Substitutions in a minibinder against an Smr domain-containing protein

The starting design was a helical minibinder of 82 residues, set against an Smr domain-containing protein with its third and fourth helices facing the target.

Target sequence: MPRRVRRLSVDLHGHDVITALELAIVRVAEAQRNGYEEIELLHGAVDVEEPVEEGRGRIKWELRRMARGGRFNQWIQPDRTWEKAGSLVLHLRPNSQPRPQGWSREPPHRHRR

Starting binder sequence: SEEERSELTPEQEKLYNKIRSVVENFMEKKRKAGLAGGVKFWDVQKIARELIKKSGIKVSAAQKDKIMKRLKPIYEAWKDAQ

Predicted starting complex, target first:
Amino acid sequence: MPRRVRRLSVDLHGHDVITALELAIVRVAEAQRNGYEEIELLHGAVDVEEPVEEGRGRIKWELRRMARGGRFNQWIQPDRTWEKAGSLVLHLRPNSQPRPQGWSREPPHRHRR
Amino acid sequence: SEEERSELTPEQEKLYNKIRSVVENFMEKKRKAGLAGGVKFWDVQKIARELIKKSGIKVSAAQKDKIMKRLKPIYEAWKDAQ
């Protein structure tokens, strides 16, 4: 059986757009520093297949614009990005000296209380 | 399961085979032209999305993800060989 990819999943559902995008950037950087191979940014809006600027699906399409525009490029291999219907999968640059200490494993949904 | 819900119909399987052929030809043309370094998986996904749209065949979001899931290892093997 092939080795399992070390992938971090980050749930961006239910944050306002600005918070979700800021969290995405922070988590991408942290996952790369921790030595993860991939990060999956869960945004939902599976059925929103065309670009939107406002309303439902805005996190999905802002993340896609960010990735296509190179915003994550310092931490990822952008050629391998996979745009799934409900998530964005980013392939992180290798890190031979990961720093797991002081890093939250999963952001709490505390911002949503 | 999402994988079971995303199974392709026979018509969609034919569409996938066409998409794969076009993608492989695209990558080979880029390799021959010395342009392989500029090929992203996003380019492969864009070709697939355009062919699905042109086909008029209904393909759900989950089925599109399944098509991309099949194309990704093809792209990655090709990319790694460059």

All structures and outcomes described here were computed, and none was confirmed by experiment.

The interface centred on target residues Asp79 to Ala85, which ran from a short helix through a strand and into a loop. The binder's Phe41, Met68, Lys69 and Lys72 gathered around target Trp82, while hydrogen bonds reached the target backbone on either side. Salt bridges joined the binder to target Glu49, Asp79, Arg80 and Glu83, and binder Trp42 rested against target Arg68. This design was the first lead, and each mutant was made from, and compared with, the lead current at the time.

1. Gln45His + Asp80Thr altered both interface helices. Binder Gln45 had lain against target Glu83 and hydrogen-bonded to its backbone, while binder Asp80 had formed a salt bridge with target Arg80. Predicted binding was greatly reduced. His45 only grazed Glu83 and Thr80 made no lasting contact, although binder Glu76 took up the pairing with Arg80. The lost backbone bond was a plausible cause, but the two substitutions could not be separated.

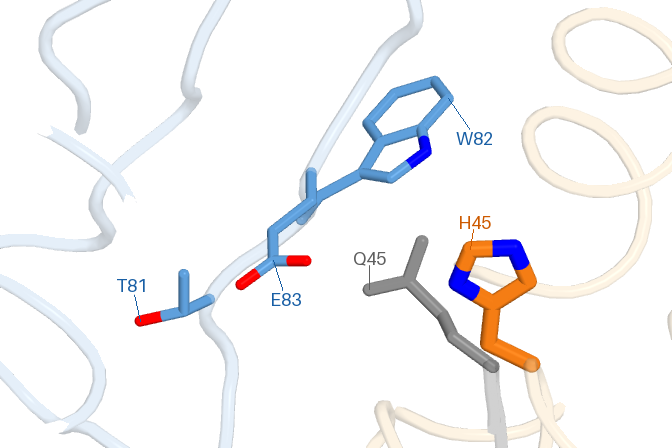
Gln45His beside target Thr81, Trp82 and Glu83, with the old side chain in gray, the new one in orange and target residues in blue. Here and below, any dashes link polar atoms that lie close in one sampled model; the description keeps to bonds found in a majority of the models.

2. In Val39Arg + Lys72Arg, the binder's loop residue Val39 had only brushed target Asp79, whereas Lys72 had leaned on target Trp82 and bonded to the backbone of target Arg80. Predicted binding was essentially unchanged, and the starting design remained the lead. Arg39 stayed peripheral. Arg72 kept the tryptophan contact but exchanged the backbone bond for a salt bridge to target Glu38, close to the like charge of target Arg7. Gains and losses may have cancelled.

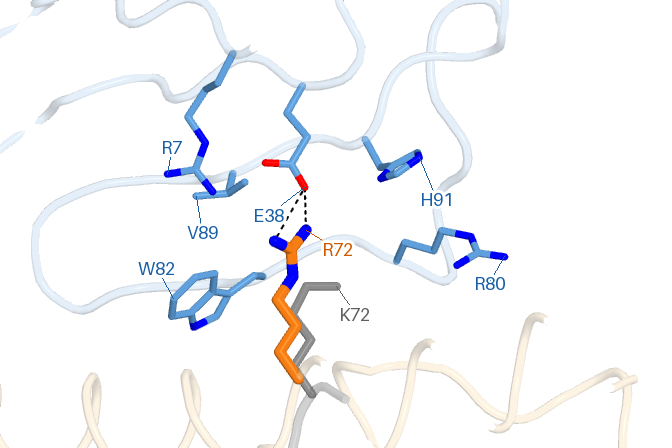
Lys72Arg among target Arg7, Glu38, Arg80, Trp82, Val89 and His91.

3. Phe41Tyr + Asp80Asn added a hydroxyl to one binder residue and removed the charge from another. Phe41 had nestled against target Arg80 and Trp82, its backbone bonded to that of target Asp79, and Asp80 had paired with Arg80. The mutant was predicted to bind much more weakly. Yet Tyr41 kept the same contacts, Asn80 hydrogen-bonded to Arg80, and binder Glu76 supplied a replacement salt bridge. Binder Gln45 no longer pressed against target Glu83, but the contacts did not readily explain so large a loss.

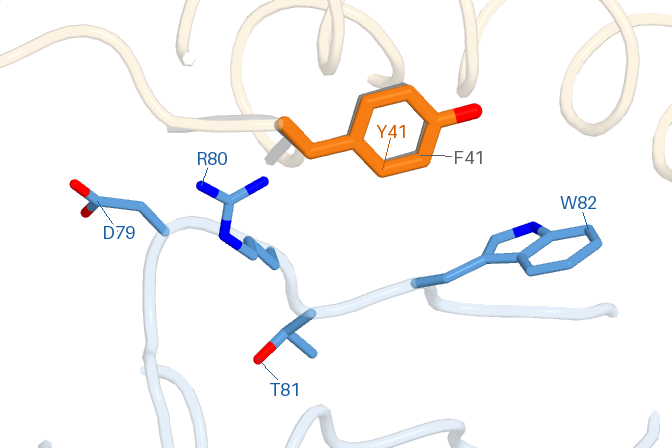
Phe41Tyr with target Asp79, Arg80, Thr81 and Trp82.

4. Phe41Gln + Arg49Ala lay wholly within binder helix 3. It replaced the ring beside target Trp82 and an arginine that had bridged to target Glu83 while lying near target Arg64 and Arg68. A large reduction in predicted binding followed. Gln41 kept the backbone bond and touched target Arg80, Thr81 and Trp82, but Ala49 had no partner, and binder Lys72 lost its backbone bond. A polar amide probably suited the tryptophan less well than a phenyl ring, though Arg49Ala may also have contributed.

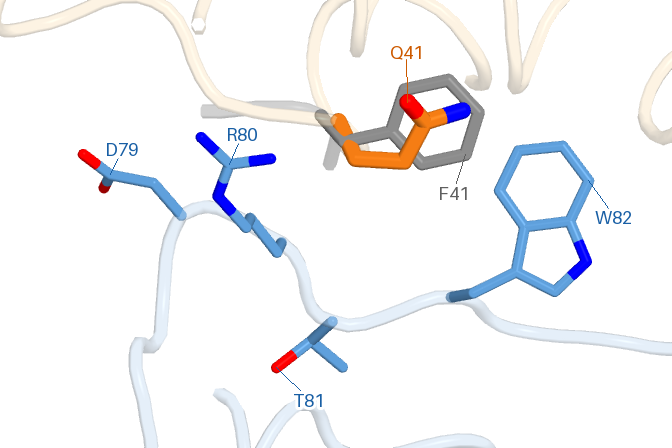
Phe41Gln with target Asp79, Arg80, Thr81 and Trp82.

5. Glu7Arg + Gly37His changed two loop positions in the binder. Glu7 had made no regular contact with the target, and Gly37 had just reached target Asp79. Predicted binding was improved, and the mutant became the current lead. Neither new side chain added a contact, so the interface offered no direct explanation. A change in overall charge or a less flexible loop was possible, but neither substitution could be credited alone.

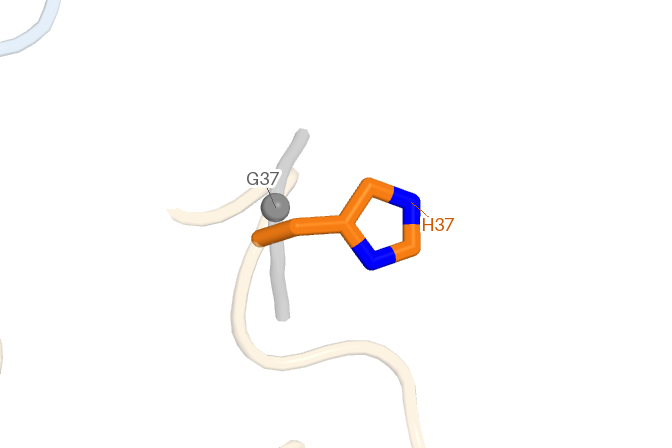
Gly37His, with no target residue near enough to be drawn.

6. Asp65Ile replaced a residue in binder helix 4 that had rested on target Lys84 and hydrogen-bonded to the backbone of target Ala85. This substitution sharply reduced predicted binding, and the binder could no longer be placed reliably on the target. An aspartate can accept a hydrogen bond from a backbone amide, whereas an isoleucine side chain cannot, so the mutant had probably lost a polar anchor.

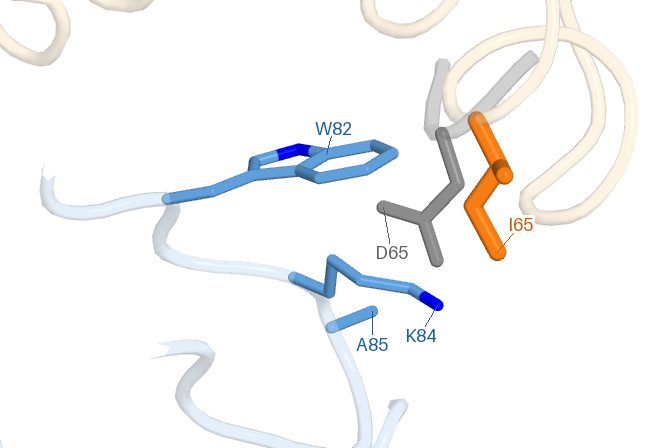
Asp65Ile near target Trp82, Lys84 and Ala85.

7. Tyr75Lys + Glu76Asp changed neighbours in binder helix 4. Tyr75 had bonded to the backbone of target Asp79, and Glu76 had skimmed target Arg80 and His91. The mutant was predicted to bind about as tightly as the current lead and was not retained. Lys75 preserved the backbone bond and added a salt bridge to Asp79. Asp76 paired with Arg80, but binder Asp80 lost that pairing and binder Lys72 came near the same positive charge. The charge interactions seemed to have been rearranged without net benefit.

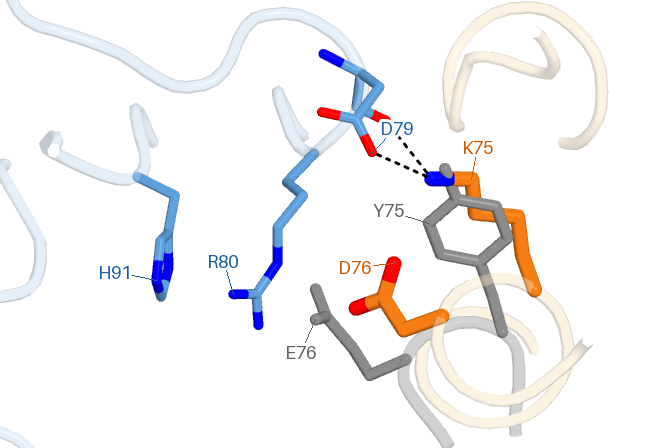
Tyr75Lys + Glu76Asp beside target Asp79, Arg80 and His91.

8. In Ala61Leu + Lys79Asn, binder Ala61 had lightly touched target Val46 and Ala85, and binder Lys79 had lain against target Asp79 in a salt bridge. Predicted binding fell steeply, and no dependable arrangement of the complex emerged. Leucine may have crowded the target loops, or the shorter, neutral asparagine may have cost a useful ion pair.

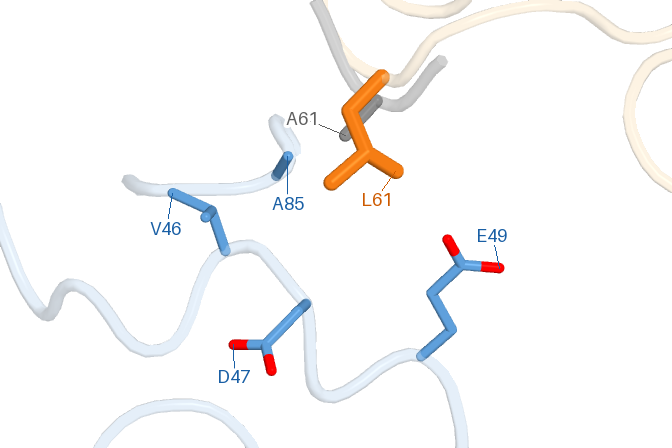
Ala61Leu near target Val46, Asp47, Glu49 and Ala85.

9. Ser21Pro fell in binder helix 2, where the serine had no persistent contact with the target. It left predicted binding about the same and was not carried forward. Pro21 also stayed out of the interface, while binder Lys79 gained a contact with target Arg80. Proline usually strains a helix, so this outcome said little about the stability of the binder itself.

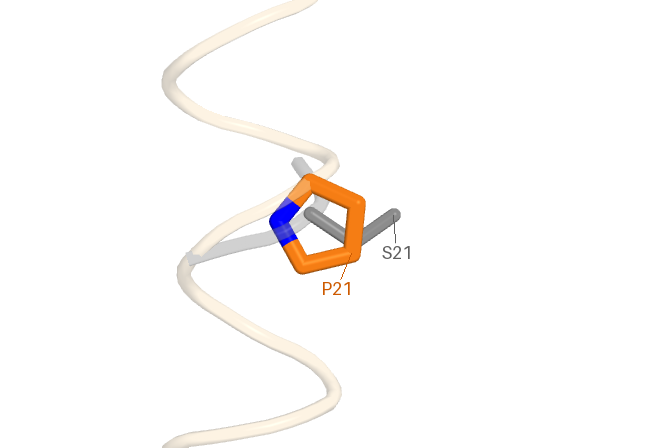
Ser21Pro, with no target residue close enough to appear.

10. Tyr75Phe removed the hydroxyl from the binder tyrosine that had bonded to the backbone of target Asp79. Predicted binding was effectively unchanged, and the current lead stood. Phe75 lost the bond and settled against target Arg80, which binder Lys79 now also touched. The bond was apparently dispensable, or else the new packing made up for it.

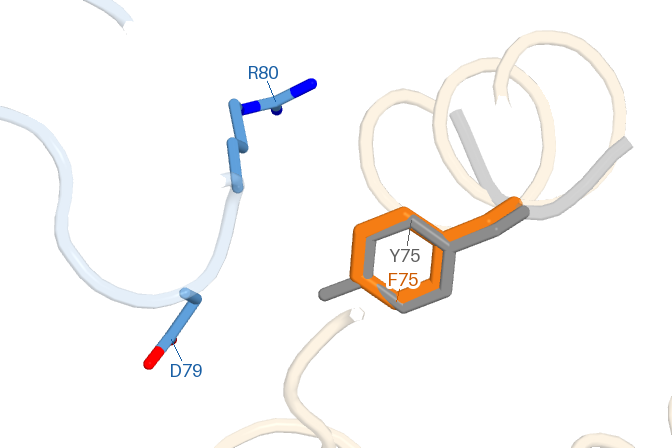
Tyr75Phe beside target Asp79 and Arg80.

11. Arg49Met put a neutral side chain where the binder arginine had paired with target Glu83 and approached target Arg64. No appreciable change in predicted binding resulted, and the arginine was kept. Met49 found no stable partner. Losing an attraction together with a repulsion may have left the balance even, which made Phe41Gln the likelier source of the loss in mutant 4.

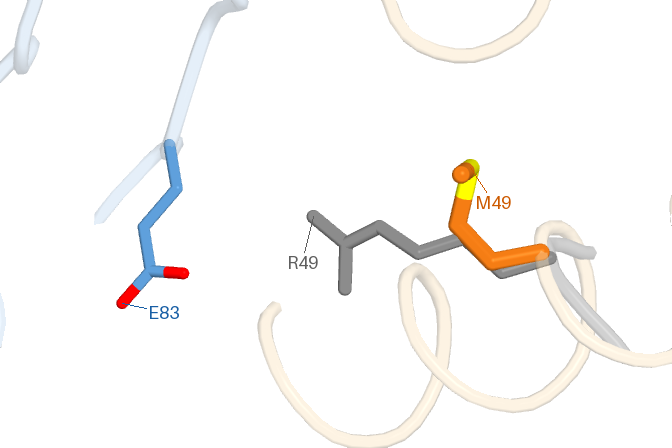
Arg49Met with target Glu83.

12. Gln45Tyr + Lys69Phe introduced two aromatic rings into the binder. Gln45 had bonded to the backbone of target Glu83, and Lys69 had lain along target Trp82. The mutant was predicted to bind far more weakly. Phe69 still met the tryptophan, but Tyr45 lost hold of the target. Packing was also lost between binder Trp42 and target Arg68, and between binder Lys79 and target Asp79. As in mutant 1, the missing glutamine bond was a likely, though not isolated, cause.

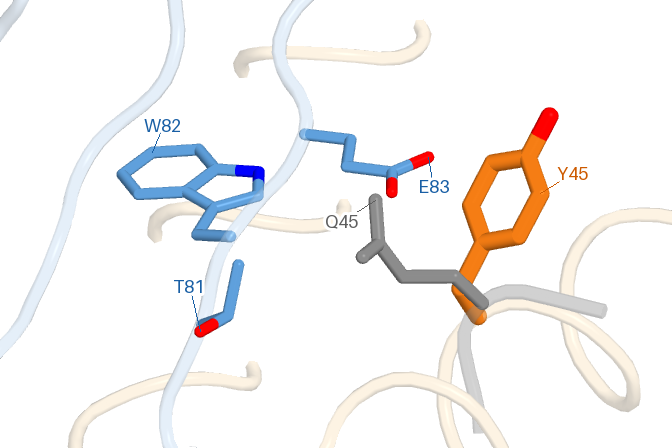
Gln45Tyr beside target Thr81, Trp82 and Glu83.

13. Glu2Leu + Lys69Glu combined a change in binder helix 1, outside the interface, with a charge reversal at the lysine lying on target Trp82. Predicted binding stayed level, and neither substitution was adopted. Leu2 remained unengaged and Glu69 kept the tryptophan contact, although binder Lys72 lost its backbone bond to target Arg80. Position 69 appeared to contribute through the carbon part of its side chain more than through its charge.

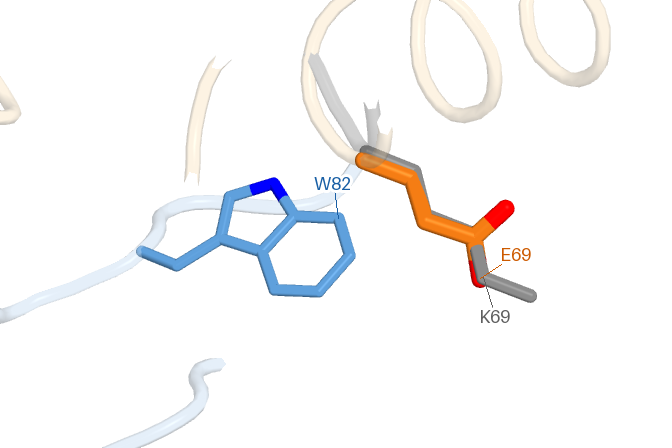
Lys69Glu against target Trp82.

14. In His37Arg + Asp80Gln, binder His37 had been at the fringe of target Asp79, and binder Asp80 had paired with target Arg80. The mutant was predicted to bind more tightly and became the current lead. Arg37 still only grazed Asp79, Gln80 had no lasting partner, and binder Lys79 lost its packing against Asp79, so the contacts did not account for the gain. Longer-range attraction between Arg37 and that aspartate was conceivable. The salt bridge from position 80 was evidently not required here.

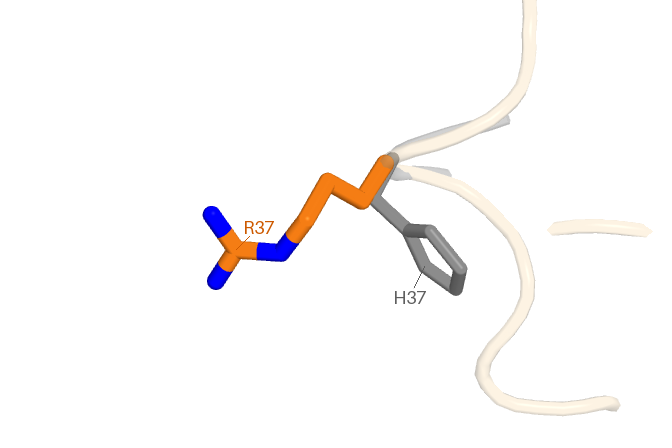
His37Arg, with no target residue within drawing distance.

15. Gln45Val + Arg49Leu made two positions in binder helix 3 hydrophobic. Both old residues had bonded to the backbone of target Glu83. Gln45 had also touched target Trp82, and Arg49 had formed a salt bridge with Glu83 near target Arg64 and Arg68. Predicted binding was severely reduced, and the modelled complex was too uncertain for contacts to be assigned. Neither new side chain could hydrogen-bond to the strand. Since Arg49Met had been tolerated in an earlier lead, suspicion fell mainly on Gln45Val or on the combined loss.

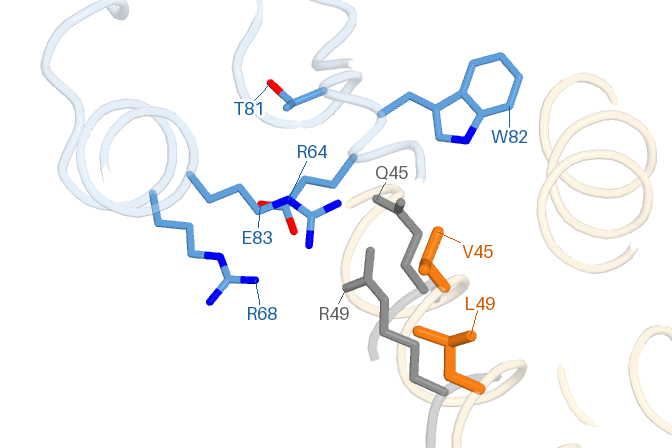
Gln45Val + Arg49Leu with target Arg64, Arg68, Thr81, Trp82 and Glu83.

16. Lys46Asp reversed the charge of a residue in binder helix 3 that had made no sustained contact. Predicted binding was improved, and the substitution joined the current lead. Asp46 formed a salt bridge with target Arg68, despite lying near the like charge of target Glu83. Binder Trp42 extended its packing to target Ala67 and Thr81, and binder Lys79 again rested on target Asp79, while binder Gln45 and Met68 drew away from target Trp82. An acid probably complemented this arginine-bearing target helix better than a lysine had.

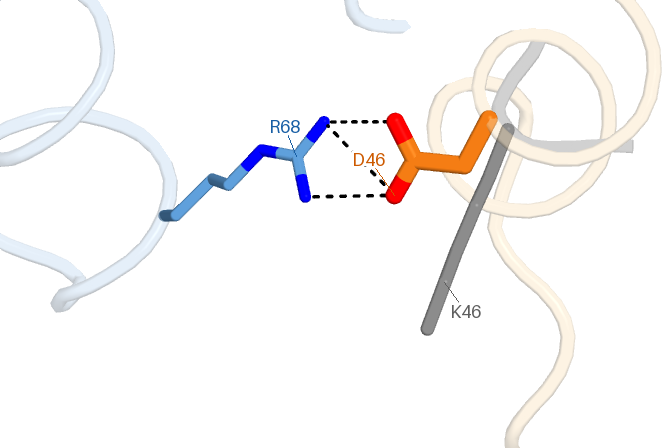
Lys46Asp with target Arg68.

17. Phe41Tyr was now made alone, at the binder residue that had contacted target Trp82 and the backbone of target Asp79. Predicted binding was virtually unchanged, so phenylalanine stayed. Tyr41 reproduced these interactions, suggesting that either ring fitted. The loss in mutant 3 might therefore have reflected Asp80Asn, the particular combination or the earlier background.

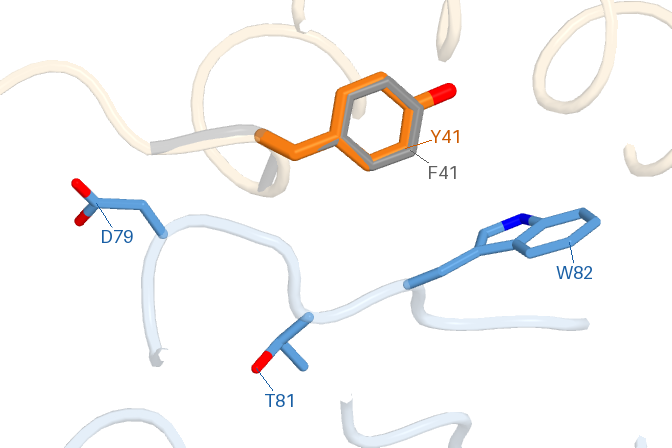
Phe41Tyr beside target Asp79, Thr81 and Trp82.

The best design was mutant 16, which differed from the start by Glu7Arg + Gly37Arg + Lys46Asp + Asp80Gln. It was predicted to bind much more tightly than the starting design, and its interface was modelled with confidence.

Final binder sequence: SEEERSRLTPEQEKLYNKIRSVVENFMEKKRKAGLARGVKFWDVQDIARELIKKSGIKVSAAQKDKIMKRLKPIYEAWKQAQ

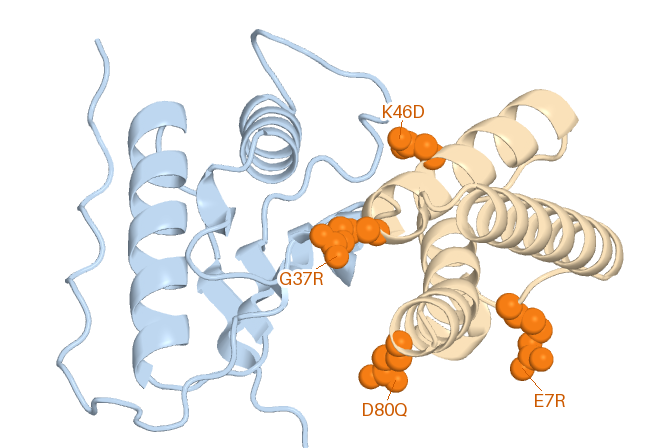
The whole final complex, with the target in pale blue, the binder in pale orange and the side chains that differ from the start as orange spheres.

Against this target, the predictions favored a binder that hydrogen-bonded to the backbone between target Asp79 and Ala85 while covering target Trp82. On the binder, this meant aspartate at 65, probably glutamine at 45, and an aromatic ring at 41. They also favored an acid at binder position 46 to meet target Arg68, alongside binder Trp42. The evidence was most direct for positions 65 and 46, which were changed singly. Binder Lys53, Lys64, Glu76 and Lys79 completed the final interface by pairing with target Glu50, Glu49, Arg80 and Asp79, respectively, although their separate contributions were not established.

Binder positions 49, 69, 72, 75 and 80 each accepted at least one replacement, so a visible contact was not always a necessary one. The predictions argued chiefly against replacing the backbone-binding side chains at 45 and 65 with hydrophobic or ring-bearing ones. Less certainly, they argued against removing the ring at 41, and against enlarging position 61 while removing the positive charge at 79.